The target is the FAD assembly factor SdhE from Stappiaceae.

Target sequence: MHMPFPFDRNAYHHEHERPRNERLVFLRSEAERLQLVDMWEMILTADYQVSDIEKLDYERREEFLDVIELLVKAFDA

Starting nanobody, numbered sequentially along the chain: QVQLVESGGGLVQPRGSLRLSCAASGFTIDRALVSWYRQAPGKEREMVSTIILIIDYRNYSDSVKGRFTISRDNAKNTVYLHMNSLKPEDTAVYYCNAYFDNKRPWGQGTQVTVSS

Computed backbone of the complex, before any changes:
Amino acid sequence: MHMPFPFDRNAYHHEHERPRNERLVFLRSEAERLQLVDMWEMILTADYQVSDIEKLDYERREEFLDVIELLVKAFDA
Amino acid sequence: QVQLVESGGGLVQPRGSLRLSCAASGFTIDRALVSWYRQAPGKEREMVSTIILIIDYRNYSDSVKGRFTISRDNAKNTVYLHMNSLKPEDTAVYYCNAYFDNKRPWGQGTQVTVSS
Repeated sequence: MHMPFPFDRNAYHHEHERPRNERLVFLRSEAERLQLVDMWEMILTADYQVSDIEKLDYERREEFLDVIELLVKAFDA
Repeated sequence: QVQLVESGGGLVQPRGSLRLSCAASGFTIDRALVSWYRQAPGKEREMVSTIILIIDYRNYSDSVKGRFTISRDNAKNTVYLHMNSLKPEDTAVYYCNAYFDNKRPWGQGTQVTVSS
């Protein structure tokens, strides 16, 4: 039986690691596809006052992603 | 020929109201992120309010929340800042800024002075 290697290549020790961050990854990919990354960064820095989404607590992060989701849907329509 | 022009500033008494306008030309604001900033003498420019028109997203700084309202009129290609319950601390030059299509134009500003 092959023992799984730890995937601790400098990121493995994060407590409360958000498994996969599937919503974040998906919405970031959609923002990139729709050329909305500059708006993503402007909302994050101006309105949420952080440079990195990982600095938001869970509730604030989900609020931000709700805004991005609306933006993606509006630009993709 | 992208341009933003602010208007509606002036002298007002405390607890008074003003409506600022940010009229855009050379582009349409419907897909833009538009923000109001202000700068008082000797202070850094600070964000006041933001609107993303296409999703009707609105946000306000804590210092103006509950007193100011941002709105738009797409037919006039204009964003408004409705300022109520004005305080001397609101005295500043108010600027609008828009982000669209990798451009970030600024207006030249409109003076708001709140004094008794």

All structures and binding effects here are predicted from computer models, not measured.

## Mutant 1: position 33

What is the expected effect of Leu33Tyr, in the binder's CDR1? Binding probably improves, and this mutant becomes the incumbent, the design to build on and beat. Leucine packs against the target's Met39 and Met42. Tyrosine keeps both, reaches Ile43 and hydrogen-bonds to Asp47. A ring tipped with a hydroxyl seems to suit this greasy patch with its acidic edge.

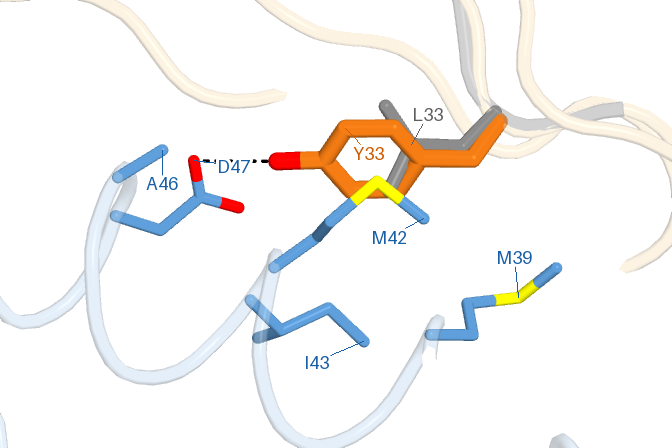
Leu33Tyr beside the target's Met39, Met42, Ile43 and Asp47, with the old side chain gray, the new one orange and target residues blue. Only one of the repeated predictions is pictured each time, with dashes for its possible hydrogen bonds; the discussion ignores those that don't recur across predictions.

## Mutant 2: position 31

Would Arg31Leu, also in CDR1, strengthen the grip? No, the predicted grip weakens. Both side chains lie against the target's Phe75, but elsewhere the binder loses some packing on Met39, Met42 and Asp47. The shorter leucine may seat the binder differently.

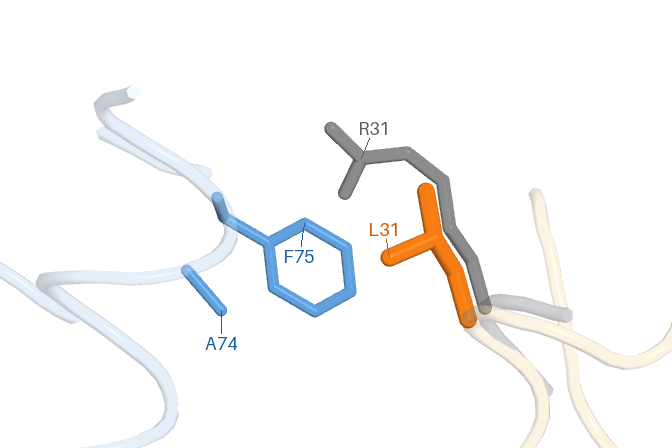
Arg31Leu near the target's Ala74 and Phe75.

## Mutant 3: position 99

Is Tyr99Asn, in CDR3, likely to harm binding? No, it is likely neutral, and the incumbent stays. Asparagine keeps the hydrogen bond to the target's Asp38 and the contact with Met42, but gives up packing on Asp38 and Met39. A new hydrogen bond from the binder's Asn59 to the target's Asp47 may compensate.

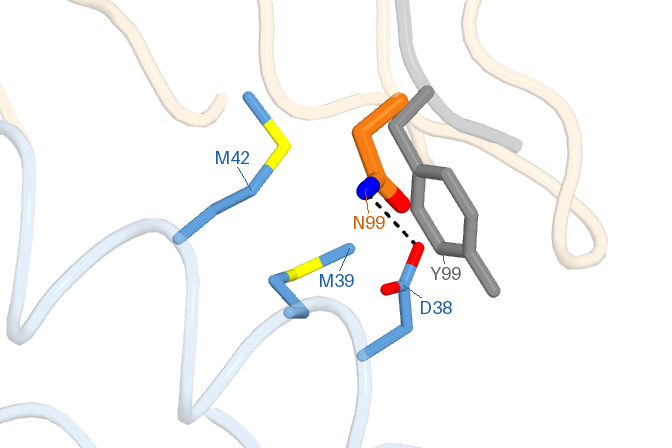
Tyr99Asn with the target's Asp38, Met39 and Met42.

## Mutant 4: position 50

Were the binder to carry Thr50Tyr in CDR2, how would it fare? Likely far worse than the incumbent. Like threonine, tyrosine hydrogen-bonds to the target's Asp47, and it adds packing on Met42, Ile43 and Ala46. However, the binder's Tyr33 loses its hold on Ile43 and Asp47, suggesting that the two rings compete for one patch.

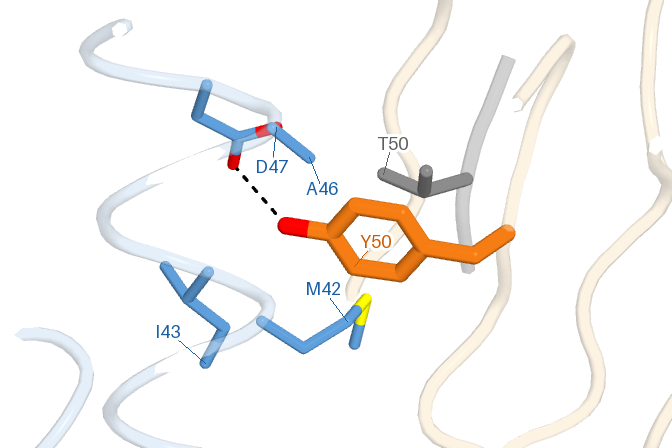
Thr50Tyr against the target's Met42, Ile43, Ala46 and Asp47.

## Mutant 5: position 57

Is Tyr57Arg, in CDR2, beneficial, detrimental or neutral? It is predicted to be beneficial, giving a new incumbent. Tyrosine hydrogen-bonds to the target's Asp47 and rests on Val67. Arginine keeps the Val67 contact, hydrogen-bonds to Tyr48 and forms a salt bridge with Glu63. A long, positive side chain plausibly complements this acidic area.

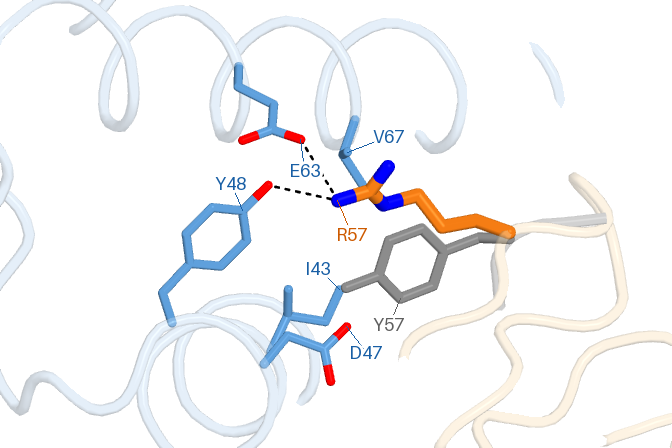
Tyr57Arg among the target's Asp47, Tyr48, Glu63 and Val67.

## Mutant 6: positions 33, 57 and 59

What should we expect from Tyr33Phe, Arg57Gly and Asn59Gly together? Probably much diminished binding, with no reliable pose to inspect. The changes remove Tyr33's hydroxyl and the side chains of Arg57 and Asn59, which together engage the target's Asp47, Tyr48 and Glu63. Losing that polar network is a plausible cause, though no single change can be blamed.

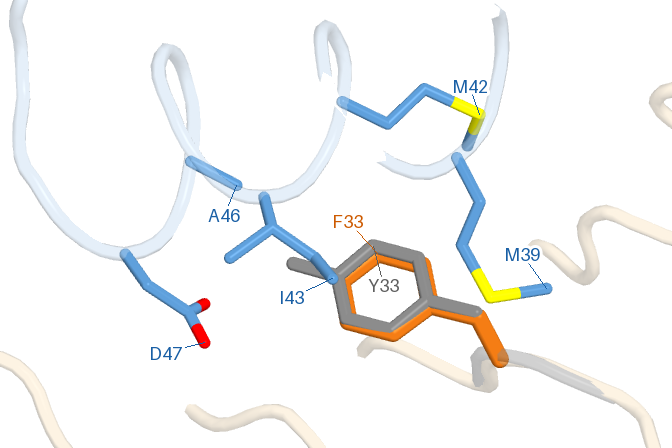
Tyr33Phe, with the mutant laid onto the earlier design's pose, near the target's Met39, Met42, Ile43 and Asp47.

## Mutant 7: positions 52, 99 and 101

Would Ile52Leu in CDR2, with Tyr99Phe and Asp101Gly in CDR3, tighten the grip? Yes, predicted binding strengthens, and all three pass into the new incumbent. Leu52 still touches the target's Ile43. Phe99 keeps the packing on Asp38, Met39 and Met42, without the hydrogen bond. Asp101 has no steady contact, whereas Gly101 brushes Gln35, Leu36, Asp38, Met39 and Phe75.

Elsewhere, the binder's Arg31 gains a hydrogen bond to the backbone of the target's Ala74. Shedding a side chain and a negative charge near Asp38 may let CDR3 settle closer, but the credit belongs to the set.

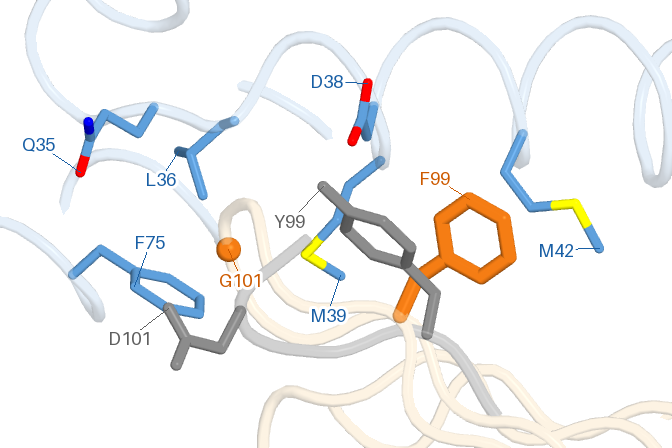
Tyr99Phe and Asp101Gly beside the target's Gln35, Leu36, Asp38, Met39, Met42 and Phe75.

## Mutant 8: positions 57, 100 and 101

Are Arg57Tyr, Phe100Ala and Gly101Asn together likely to be harmful? Yes, likely very harmful. Tyr57 keeps a hydrogen bond to the target's Tyr48 but cannot replace arginine's salt bridges, which in the incumbent reach both Asp47 and Glu63. Ala100 loses the packing on Phe75, and Asn101 finds no steady partner. Any of these could contribute.

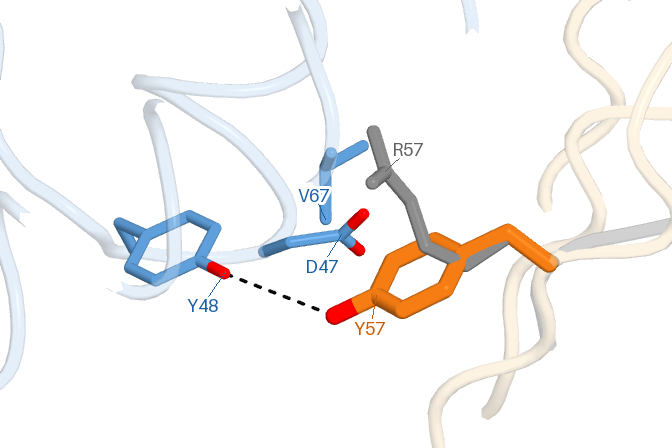
Arg57Tyr, with the old binder laid onto the new pose, near the target's Asp47, Tyr48 and Val67.

## Mutant 9: position 57

How would a binder with Arg57Pro compare with the incumbent? It would likely bind far worse, and no dependable pose emerges. Proline cannot supply arginine's bonds to the target's Asp47, Tyr48 and Glu63, and its ring may also distort the CDR2 backbone.

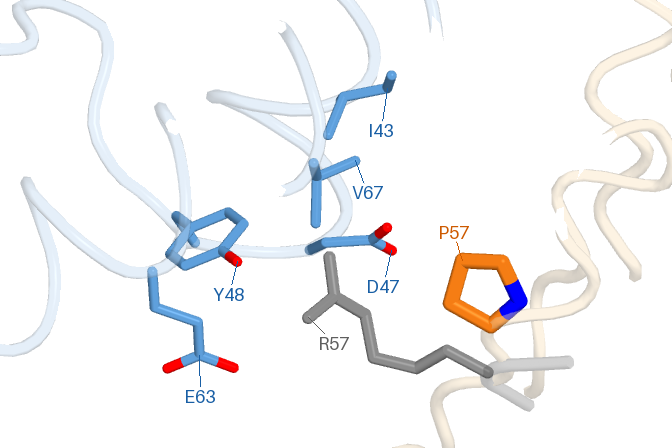
Arg57Pro with the target's Asp47, Tyr48, Glu63 and Val67.

## Mutant 10: position 99

Does Phe99Asp help, hurt or make no difference? It is predicted to hurt badly. Aspartate touches the target's Asp38 and Met39 and hydrogen-bonds to the Met39 backbone, but loses Met42. The binder's Phe100 also leaves the target's Phe75. Since uncharged asparagine is tolerated here in an earlier design, repulsion from Asp38 is a reasonable suspect.

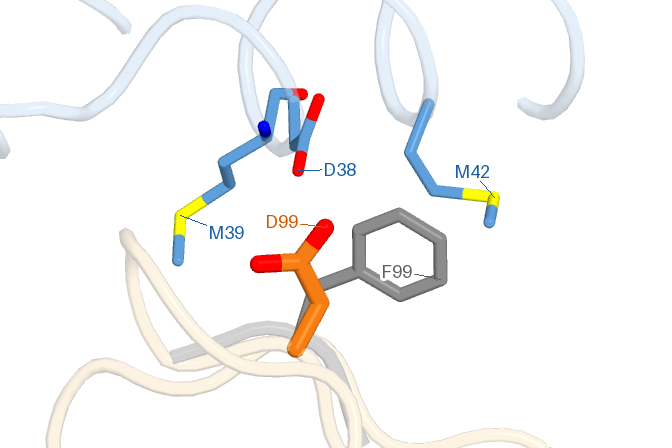
Phe99Asp beside the target's Asp38, Met39 and Met42.

## Mutant 11: position 55

What is the expected outcome of Ile55Met, in CDR2? Binding is probably unchanged, so isoleucine stays. It only grazes the target's Val67 and Leu70, while methionine packs on Val67. This position seems peripheral enough to accept either hydrophobic side chain.

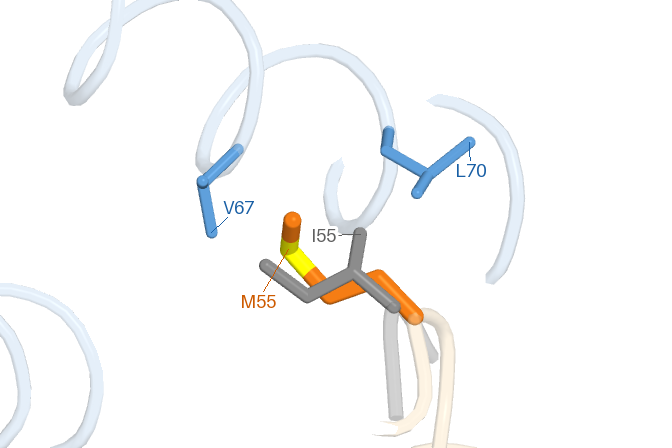
Ile55Met near the target's Val67 and Leu70.

## Mutant 12: positions 52, 55 and 59

Would Leu52Pro, Ile55Val and Asn59Arg strengthen the hold? No, the modelled hold is far weaker, and the binder has no trustworthy placement. In the incumbent, Leu52 meets the target's Ile43, Ile55 skims Val67 and Leu70, and Asn59 hydrogen-bonds to Asp47. Proline might disrupt CDR2, but the three effects cannot be separated.

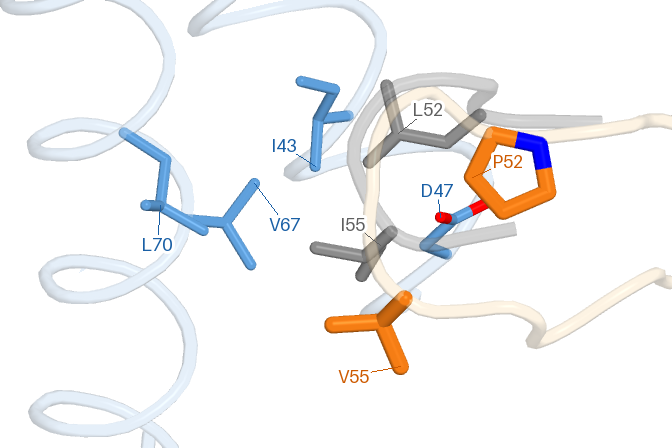
Leu52Pro and Ile55Val, with the mutant laid onto the earlier design's pose, near the target's Ile43, Asp47, Val67 and Leu70.

## Mutant 13: position 102

Is Asn102Thr, in CDR3, likely to damage binding? Yes, it likely does. Both residues touch the target's loop residue Gln35, but only asparagine makes a backbone-to-backbone hydrogen bond with it. Threonine branches close to the backbone and may disfavor the loop shape that this bond needs.

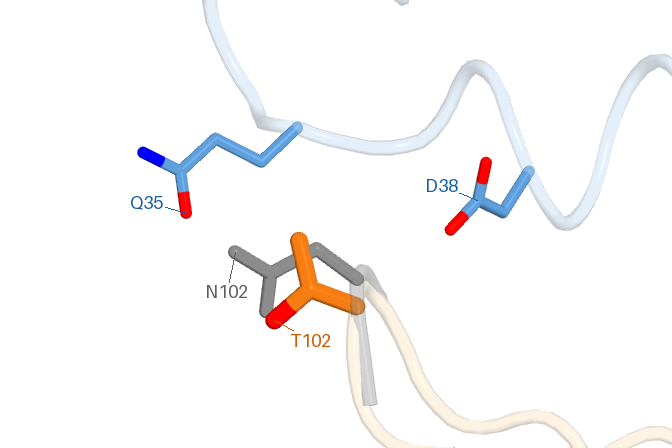
Asn102Thr with the target's Gln35 and Asp38.

## Mutant 14: position 52

Were the binder to carry Leu52Val, how would it do? Likely far worse than the incumbent. Valine still touches the target's Ile43, so the local contact does not explain the drop. The binder's Arg31 loses Ala74 and its Tyr33 loses packing on Asp47, hinting that the shorter side chain shifts the pose despite some contacts gained.

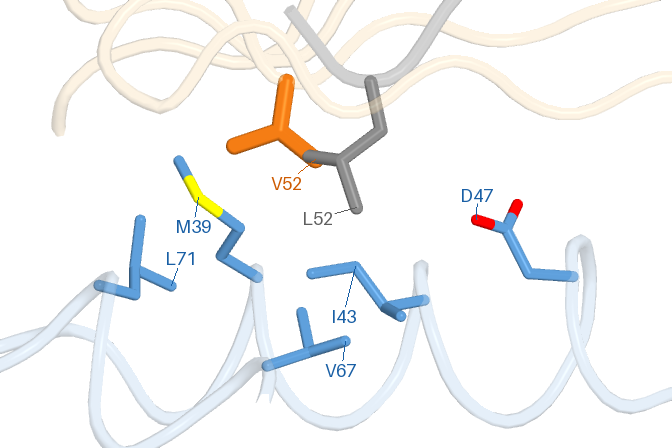
Leu52Val near the target's Met39, Ile43, Asp47, Val67 and Leu71.

## Mutant 15: position 101

Is Gly101Val a gain, a loss or neither? It is predicted to be a large loss. Glycine lies lightly against the target around Gln35, Met39 and Phe75, while valine makes no steady contact. The binder's Arg31 again lets go of the target's Ala74. The loop may need glycine's small size or backbone freedom to approach closely.

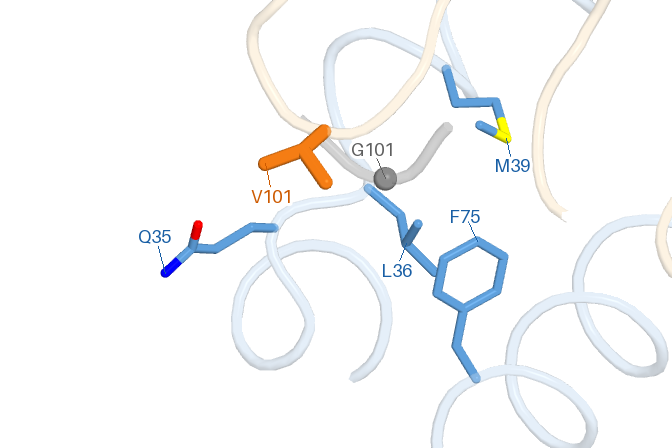
Gly101Val beside the target's Gln35, Leu36, Met39 and Phe75.

## Mutant 16: position 100

What is Phe100Ile expected to do? It probably diminishes binding. Both side chains pack on the target's Phe75, so the contacts alone give no reason. A flat aromatic ring may simply fit that partner better than a branched chain.

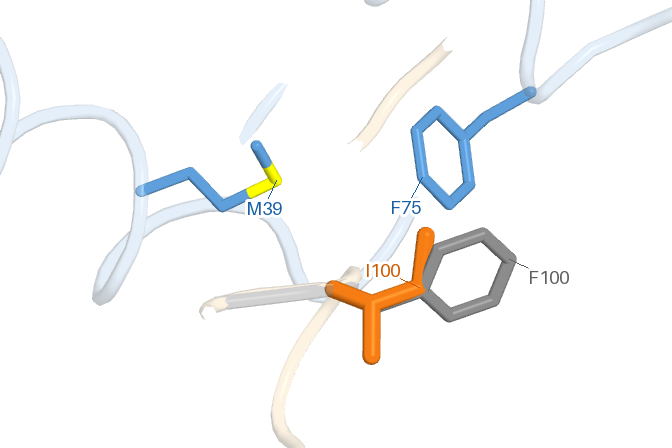
Phe100Ile with the target's Met39 and Phe75.

## Mutant 17: position 99

Would Phe99Ser improve the grip? No, the predicted grip weakens. Serine hydrogen-bonds to the target's Asp38 and the Met39 backbone, but gives up the ring's packing on Asp38, Met39 and Met42. The new bonds apparently do not make up for it. Asparagine, neutral in the earlier design, at least reaches Met42.

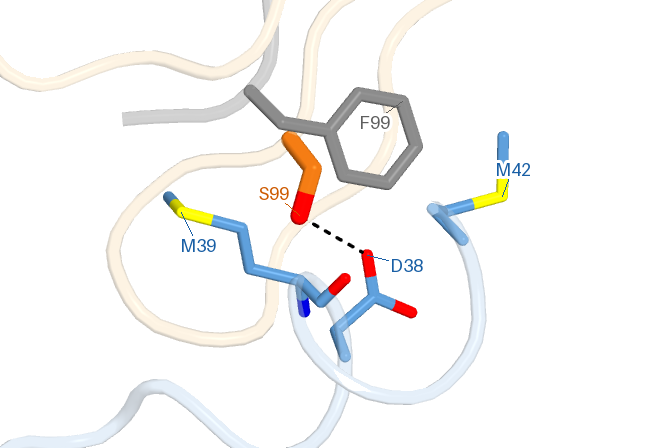
Phe99Ser beside the target's Asp38, Met39 and Met42.

## What the target wants

The best design is mutant 7, carrying Leu33Tyr, Ile52Leu, Tyr57Arg, Tyr99Phe and Asp101Gly. It has a confidently modelled interface and is predicted to bind far better than the starting nanobody.

Final sequence: QVQLVESGGGLVQPRGSLRLSCAASGFTIDRAYVSWYRQAPGKEREMVSTILLIIDRRNYSDSVKGRFTISRDNAKNTVYLHMNSLKPEDTAVYYCNAFFGNKRPWGQGTQVTVSS

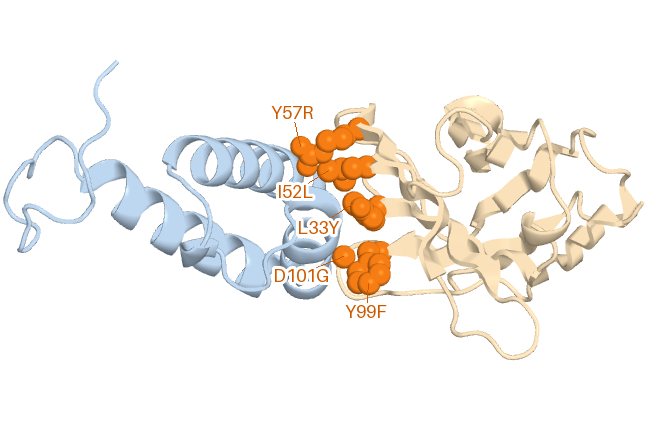
The final complex, with the target pale blue, the binder pale orange and side chains that differ from the start as orange spheres.

The predictions favor covering the target's hydrophobic helical surface while pairing with its acidic edge. The binder's Tyr33 does both, spanning Met42, Ile43 and Asp47. Positively charged Arg57 engages the target's Asp47, Tyr48 and Glu63, and Asn59 adds a hydrogen bond to Asp47. Hydrophobic Leu52 covers the target's Ile43, and Ile54 covers Leu70 and Leu71.

In CDR3, the models favor an uncharged residue at 99 that reaches the target's Met42, a ring at 100 against Phe75, glycine at 101 and asparagine at 102 beside Gln35. In CDR1, Arg31 holds the target's Ala74 and Phe75.

They disfavor a bulky ring at binder position 50, shortening Leu52, proline at 57, negative charge at 99 and stripping away the polar partners of the target's Asp47 and Glu63.